# Reviewing a minibinder against an Anaeromyxobacter STAS domain

A tyrosine is the most distinctive residue of this site on the STAS domain-containing protein from Anaeromyxobacter, offering a ring to pack against and a hydroxyl for hydrogen bonding. Every structure and binding outcome described here is computed, not measured.

Target sequence: MMDVTRGARGELVIRIAGTFDGMAASRLAGWLGEISSDDELVVDFSQVRDCHDLGLAAVACDLAQRGPHLQLRGLTRHQQRMLRYFGLDLEPGELQGEEEALG

Starting binder, 64 residues: MSEEFAEGLRRSIRSALESGFDPEVLDRQLEKIARVIARRAPEDAEEFRRLREEYLALRRRFAQ

Modelled complex:
């Protein structure tokens, strides 16, 4: 499930919930292609309960193409390492609440 | 490629096949991943190629 809103600063915020699998990744990639590259975009995974590595890896290429106007939130440490492996330049401070911080 | 990452990919590939995910989409997704690995981490390319062979074998079993 994906929900799109405008944030307080006018940014587009895509909130993802539930299962993020290959089908969800394909849908996200489609939406990324329709959103202007000039818009500030936040993709928030904090409500994802089951994230399939295949889906995230597959969309990583599309996410990397957004460049500096993209922020990712709610990723676990494993997911962050995977995205960096695929070339995403993740800001350290943007993920301060990513995993439960219990670990 | 870390063992954690490789195992995660194998697990999610099996899940996709079990749920009937479109194999053409899967093939494209794996090809995209392979191209990135070849460019960014060529030392992992052989390991990923073997993972793709495992996928093909598993896909054949699910097709039967």
């Amino acid at each position: 499930m994906m929900d799109v809103t405008r944030g307080a600063r006018g940014e587009l915020v895509i909130r993802i919930a539930g299962t993020f699998d290959g089908m969800a990744a394909s849908r996200l990639a489609g939406w990324l292609g329709e959103i202007s590259s000039d818009d500030e975009l936040v993709v928030d995974f904090s409500q994802v309960r089951d994230c399939h590595d295949l889906g995230l890896a597959a969309v990583a290429c599309d996410l990397a193409q957004r460049g500096p106007h993209l922020q990712l939130r709610g990723l676990t440490r494993h997911q962050q390492r995977m995205l960096r492996y695929f070339g995403l330049d993740l800001e350290p401070g943007e993920l301060q609440g990513e995993e439960e911080a219990l670990g | 490629m870390s063992e954690e990452f490789a195992e995660g990919l194998r697990r999610s590939i099996r899940s996709a096949l079990e749920s009937g995910f479109d194999p053409e989409v899967l093939d494209r997704q794996l090809e995209k991943i392979a191209r990135v690995i070849a460019r960014r981490a060529p030392e992992d390319a052989e390991e990923f190629r073997r993972l793709r062979e495992e996928y093909l074998a598993l896909r054949r079993r699910f097709a039967q």

The tyrosine is target Y85, which forms a hydrophobic patch with M82 and F86. The site continues across target D53, L54, A57 and A58 to G22, M23 and S26. The binder has three helices and covers this surface mainly with the first two. Each round edits the working design, meaning the best so far, initially the starting binder.

## 1. K32L+I37N+D44F

In helix 2, binder K32 forms a salt bridge with target D62 and a hydrogen bond to the A58 backbone, while I37 grazes target Y85 and F86. In helix 3, D44 hydrogen-bonds to Y85.

The variant ranks worse and is set aside. L32 only brushes A58, N37 remains marginal, and F44 rests against Y85. Binder Q29 gains packing on target G22, but R40 loses its packing on F86. The lost polar bonds may be the cost, though the three edits cannot be separated.

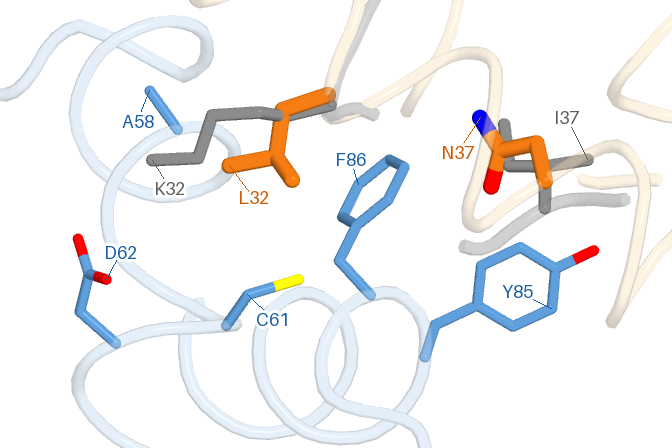
K32L and I37N near target A58, C61, D62, Y85 and F86, with old side chains gray, new ones orange and target residues blue. Each close-up shows one of several predicted models, with close polar atoms joined by dashes; some don't hold up in repeat predictions, and the text doesn't count them.

## 2. L9R

Binder L9, in helix 1, lies against target D53. With arginine there, the design is a far poorer predicted binder and has no reliable placement on the target. A salt bridge to D53 might look plausible, but the position probably cannot accommodate a long, charged side chain. L9 stays.

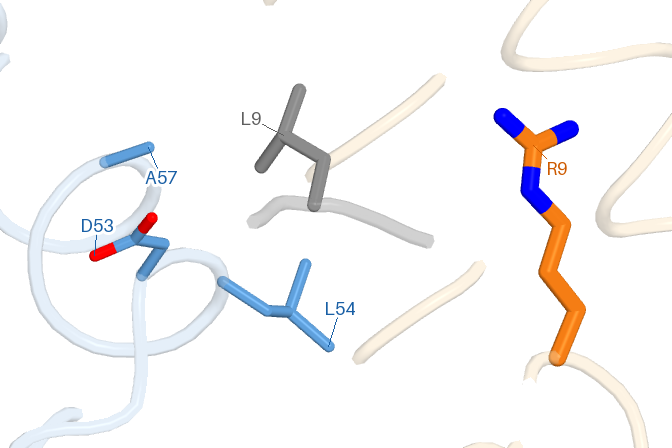
L9R, overlaid on the earlier design's pose, with target D53, L54 and A57.

## 3. F5M

Binder F5, early in helix 1, contacts target M82, Y85 and F86. The edit ranks better and enters the working design.

M5 keeps M82 and Y85 but gives up F86, which binder I37 now packs against. Flexible methionine may let helix 2 settle onto the patch more easily than a rigid ring does.

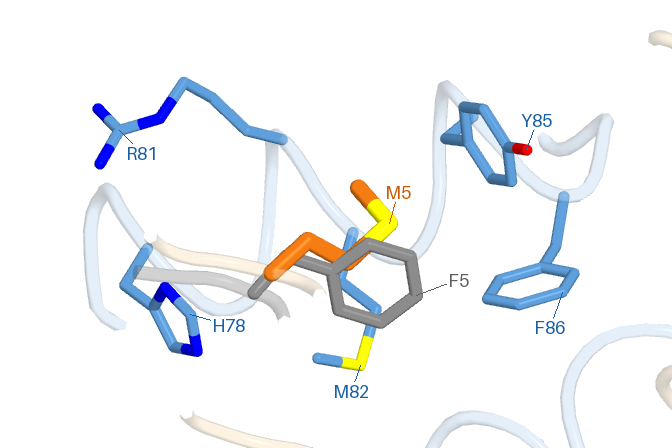
F5M among target H78, R81, M82, Y85 and F86.

## 4. F21W

Binder F21, in the loop after helix 1, rests on target G22 and M23. Tryptophan gives a poorer predicted binder and is not kept. W21 contacts target D21 and G22 instead, suggesting that the larger ring trades hydrophobic M23 for a less suitable acidic neighbor.

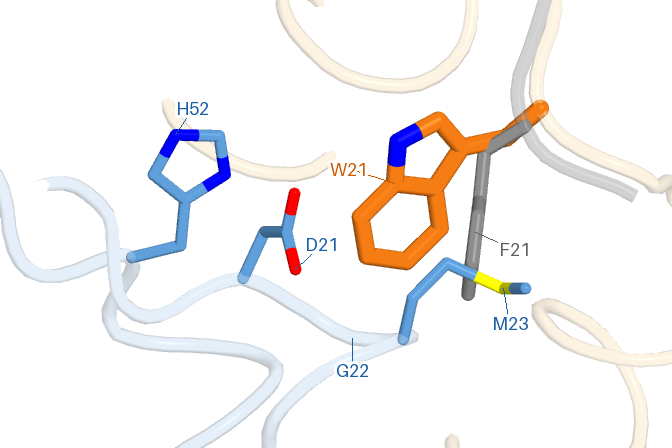
F21W beside target D21, G22, M23 and H52.

## 5. M5F+S12V+F21L

Binder M5 touches target M82 and Y85, and F21 touches G22 and M23. S12, in helix 1, packs against target H52 and L54 and hydrogen-bonds to the L54 backbone.

The combination ranks far worse and is dropped, with no dependable pose from which to read contacts. Valine cannot make serine's side-chain hydrogen bond, so S12V is a suspect, but M5F also undoes an earlier gain and F21L may contribute.

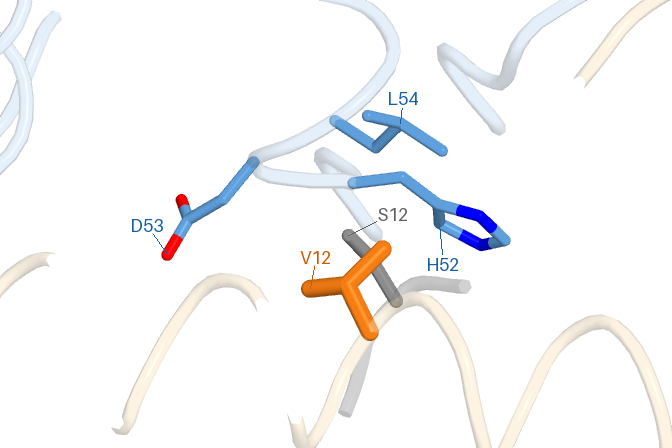
S12V with target H52, D53 and L54.

## 6. G8A+L9M+Q29R

Binder G8 lightly touches target D53, and L9 packs against it. Q29, in helix 2, hydrogen-bonds to the target G22 backbone and contacts A58.

This is a far poorer predicted binder, and the working design stands. Its placement is too uncertain to show new contacts. All three edits lengthen a side chain near the target, so crowding is one possible cause.

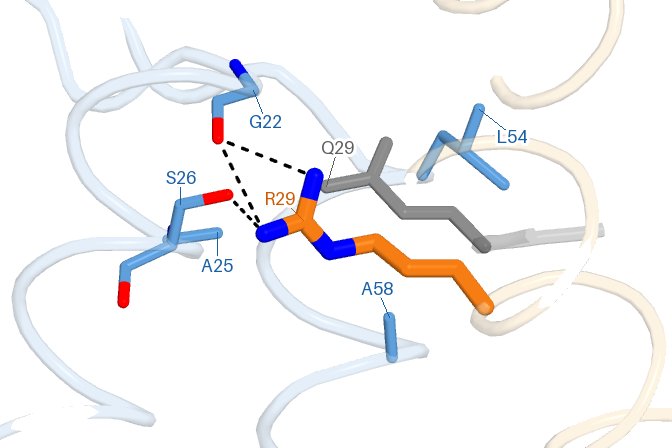
Q29R with target G22, A25, S26, L54 and A58.

## 7. E3P

Binder E3, near the start of helix 1, has no lasting target contact. The variant ranks about the same and is not adopted. P3 also stays clear of the target, while binder E4 loses its hydrogen bond and packing with target H78. Proline is often tolerated in a helix's first turn, and the H78 contact appears dispensable.

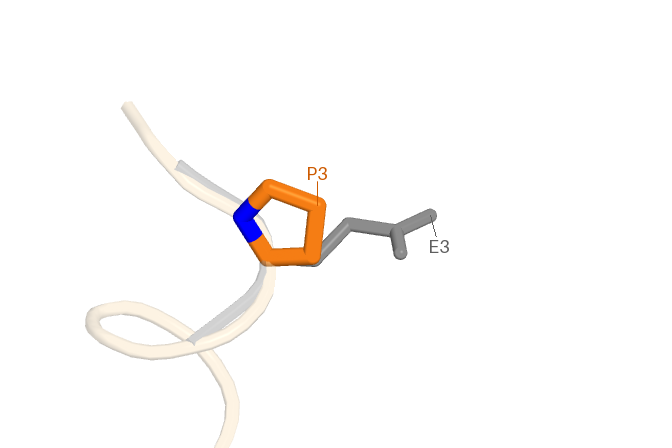
E3P, with no target residue near enough to draw.

## 8. F21M

Binder F21 still sits on target G22 and M23. Methionine makes a better predicted binder and joins M5 in the working design.

M21 touches the same two residues, and binder K32 loses its hydrogen bond to the target A58 backbone. These contacts do not explain the gain, although a flexible hydrophobic chain may fit this surface more closely.

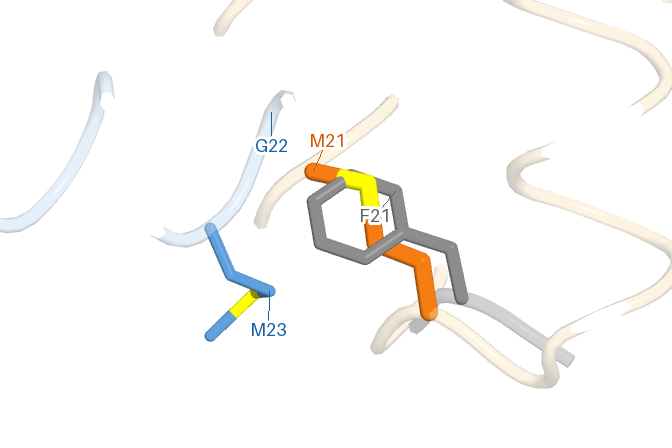
F21M against target G22 and M23.

## 9. S15A

Binder S15, in helix 1, just reaches target H52. The ranking is essentially unchanged, and serine stays. A15 makes the same glancing contact, and binder R40 loses a hydrogen bond to the target R84 backbone. The serine hydroxyl seems to add little.

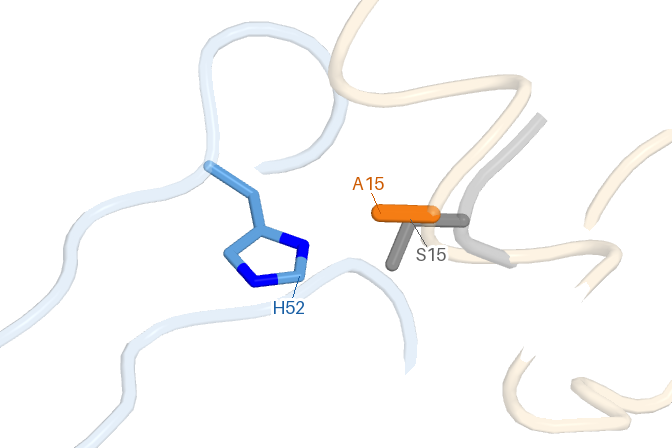
S15A beside target H52.

## 10. M5F+M21F+V25A

Binder M5 contacts target M82 and Y85, M21 contacts G22 and M23, and V25, in helix 2, skims M23 and S26. The variant ranks worse and is discarded.

F5 regains target F86, F21 keeps the loop's contacts, and binder A25 has no steady partner. Q29 gains a hydrogen bond to target S26. The added contacts do not account for the decline, which is consistent with reversing two individually favorable edits. The share due to V25A is unknown.

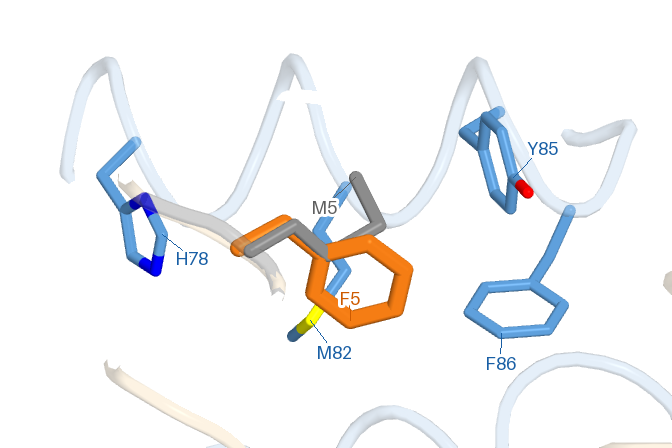
M5F among target H78, M82, Y85 and F86.

## 11. D44L

Binder D44 hydrogen-bonds to target Y85. Leucine here ranks far worse, so aspartate stays.

L44 makes no stable target contact. Binder I33 and R40 lose their packing on target F86, and E4 its packing on H78, although binder M1 picks up Y85. The hydrogen bond probably holds this end of the binder over the aromatic patch. Phenylalanine also lacks that bond in round 1, where its packing on Y85 may soften the loss.

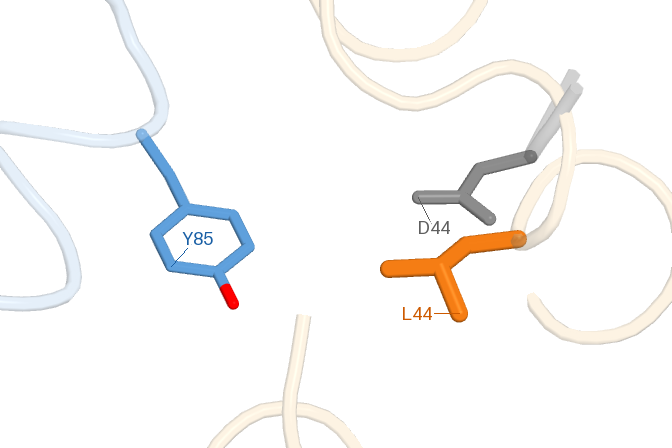
D44L beside target Y85.

## 12. V25E+K32G+F62L

Binder V25 grazes target M23 and S26, and K32 retains its salt bridge to target D62. Binder F62, in helix 3, has no regular target contact. The result is a better predicted binder, and all three edits are carried forward.

E25 and Q29 both gain hydrogen bonds to target S26. G32 and L62 make no steady contact, and binder V36 no longer packs on target C61. The bonds to S26 are a plausible source of the gain, but no edit is tested alone. The salt bridge appears unnecessary in this setting.

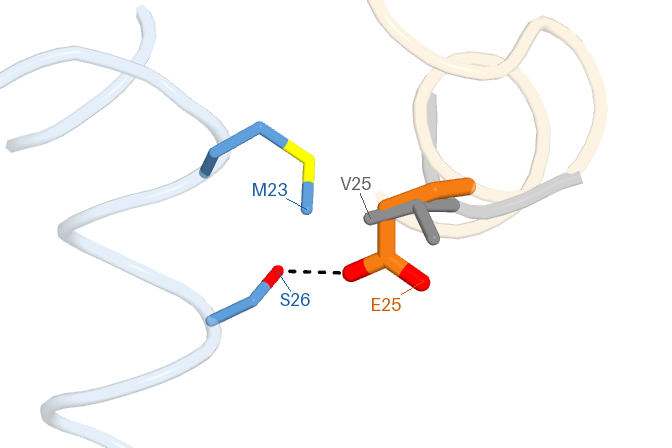
V25E with target M23 and S26.

## 13. Q29T

Binder Q29 now hydrogen-bonds to target S26 and the G22 backbone, and packs against G22 and A58. Threonine yields a far poorer predicted binder and is rejected.

T29 keeps only A58, and binder M21 loses target M23. Threonine is polar but probably too short to reach glutamine's partners, and the neighboring loop may shift as a result.

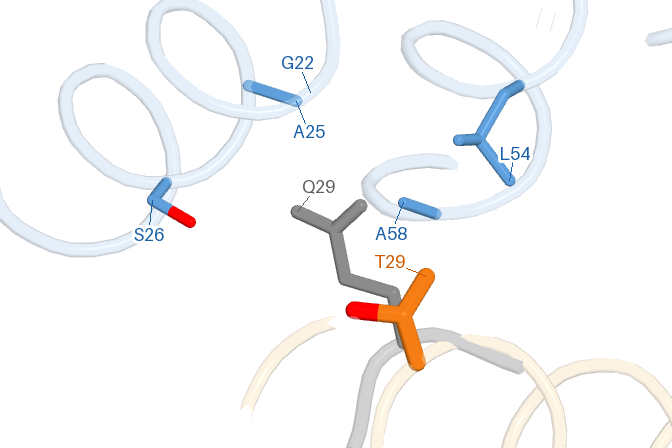
Q29T with target G22, A25, S26, L54 and A58.

## 14. S15A

In the current working design, binder S15 still only brushes target H52. The edit again ranks about level and is left out. A15 keeps the faint contact, supporting the view that this position is peripheral.

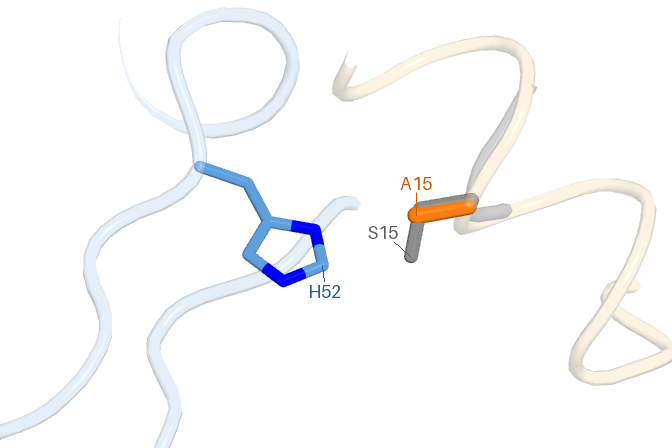
S15A near target H52.

## 15. A45E

Binder A45 follows D44 in helix 3 and has no consistent target contact. Predicted binding is about the same, and alanine is retained. E45 finds no partner, which likely explains the indifference. Binder E4 loses its hydrogen bond to target H78, again without evident cost.

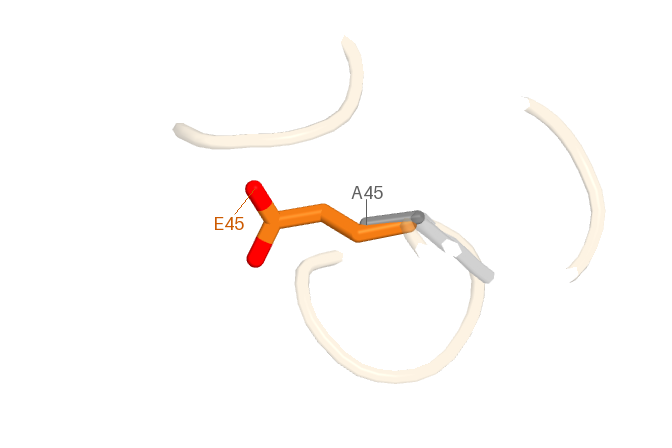
A45E, with no target residue close enough to show.

## 16. M21N

Binder M21 lies against target G22 and M23. Asparagine ranks worse, so methionine remains. N21 keeps M23 but loses G22, suggesting that a short polar side chain covers this spot less well.

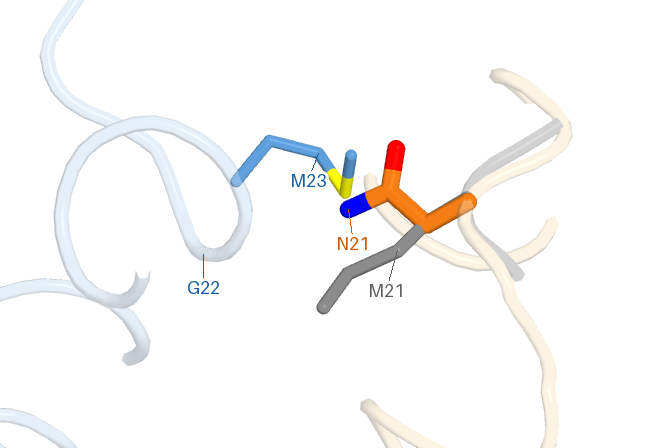
M21N beside target G22 and M23.

## The final design and what the target wants

The best design comes from round 12 and carries F5M+F21M+V25E+K32G+F62L. It ranks far better than the start, and its interface is predicted with confidence.

Final sequence: MSEEMAEGLRRSIRSALESGMDPEELDRQLEGIARVIARRAPEDAEEFRRLREEYLALRRRLAQ

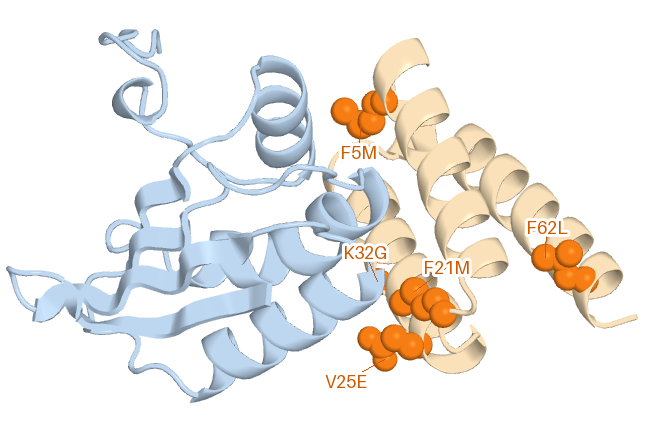
The final complex, with the target pale blue, the binder pale orange and side chains that differ from the start as orange spheres.

The predictions favor two polar anchors on the binder: D44 for target Y85, and Q29 for target S26 and the G22 backbone. E25 adds a bond to S26, though its individual value is untested. Methionine is preferred to phenylalanine at binder position 5, against M82 and Y85, and at position 21, against G22 and M23.

In the middle of the site, the models favor keeping binder L9 against target D53 and M82 and, less certainly, the small hydroxyl side chain of S12 at the L54 backbone. Binder I13 and L26 add hydrophobic packing on L54, while I33, V36, I37 and R40 cover F86.

The changes to avoid are arginine at binder position 9, tryptophan or asparagine at 21, a short side chain such as threonine at 29, and a hydrophobic replacement at 44. Positions 3, 15 and 45 tolerate the edits tried, with no predicted gain in binding.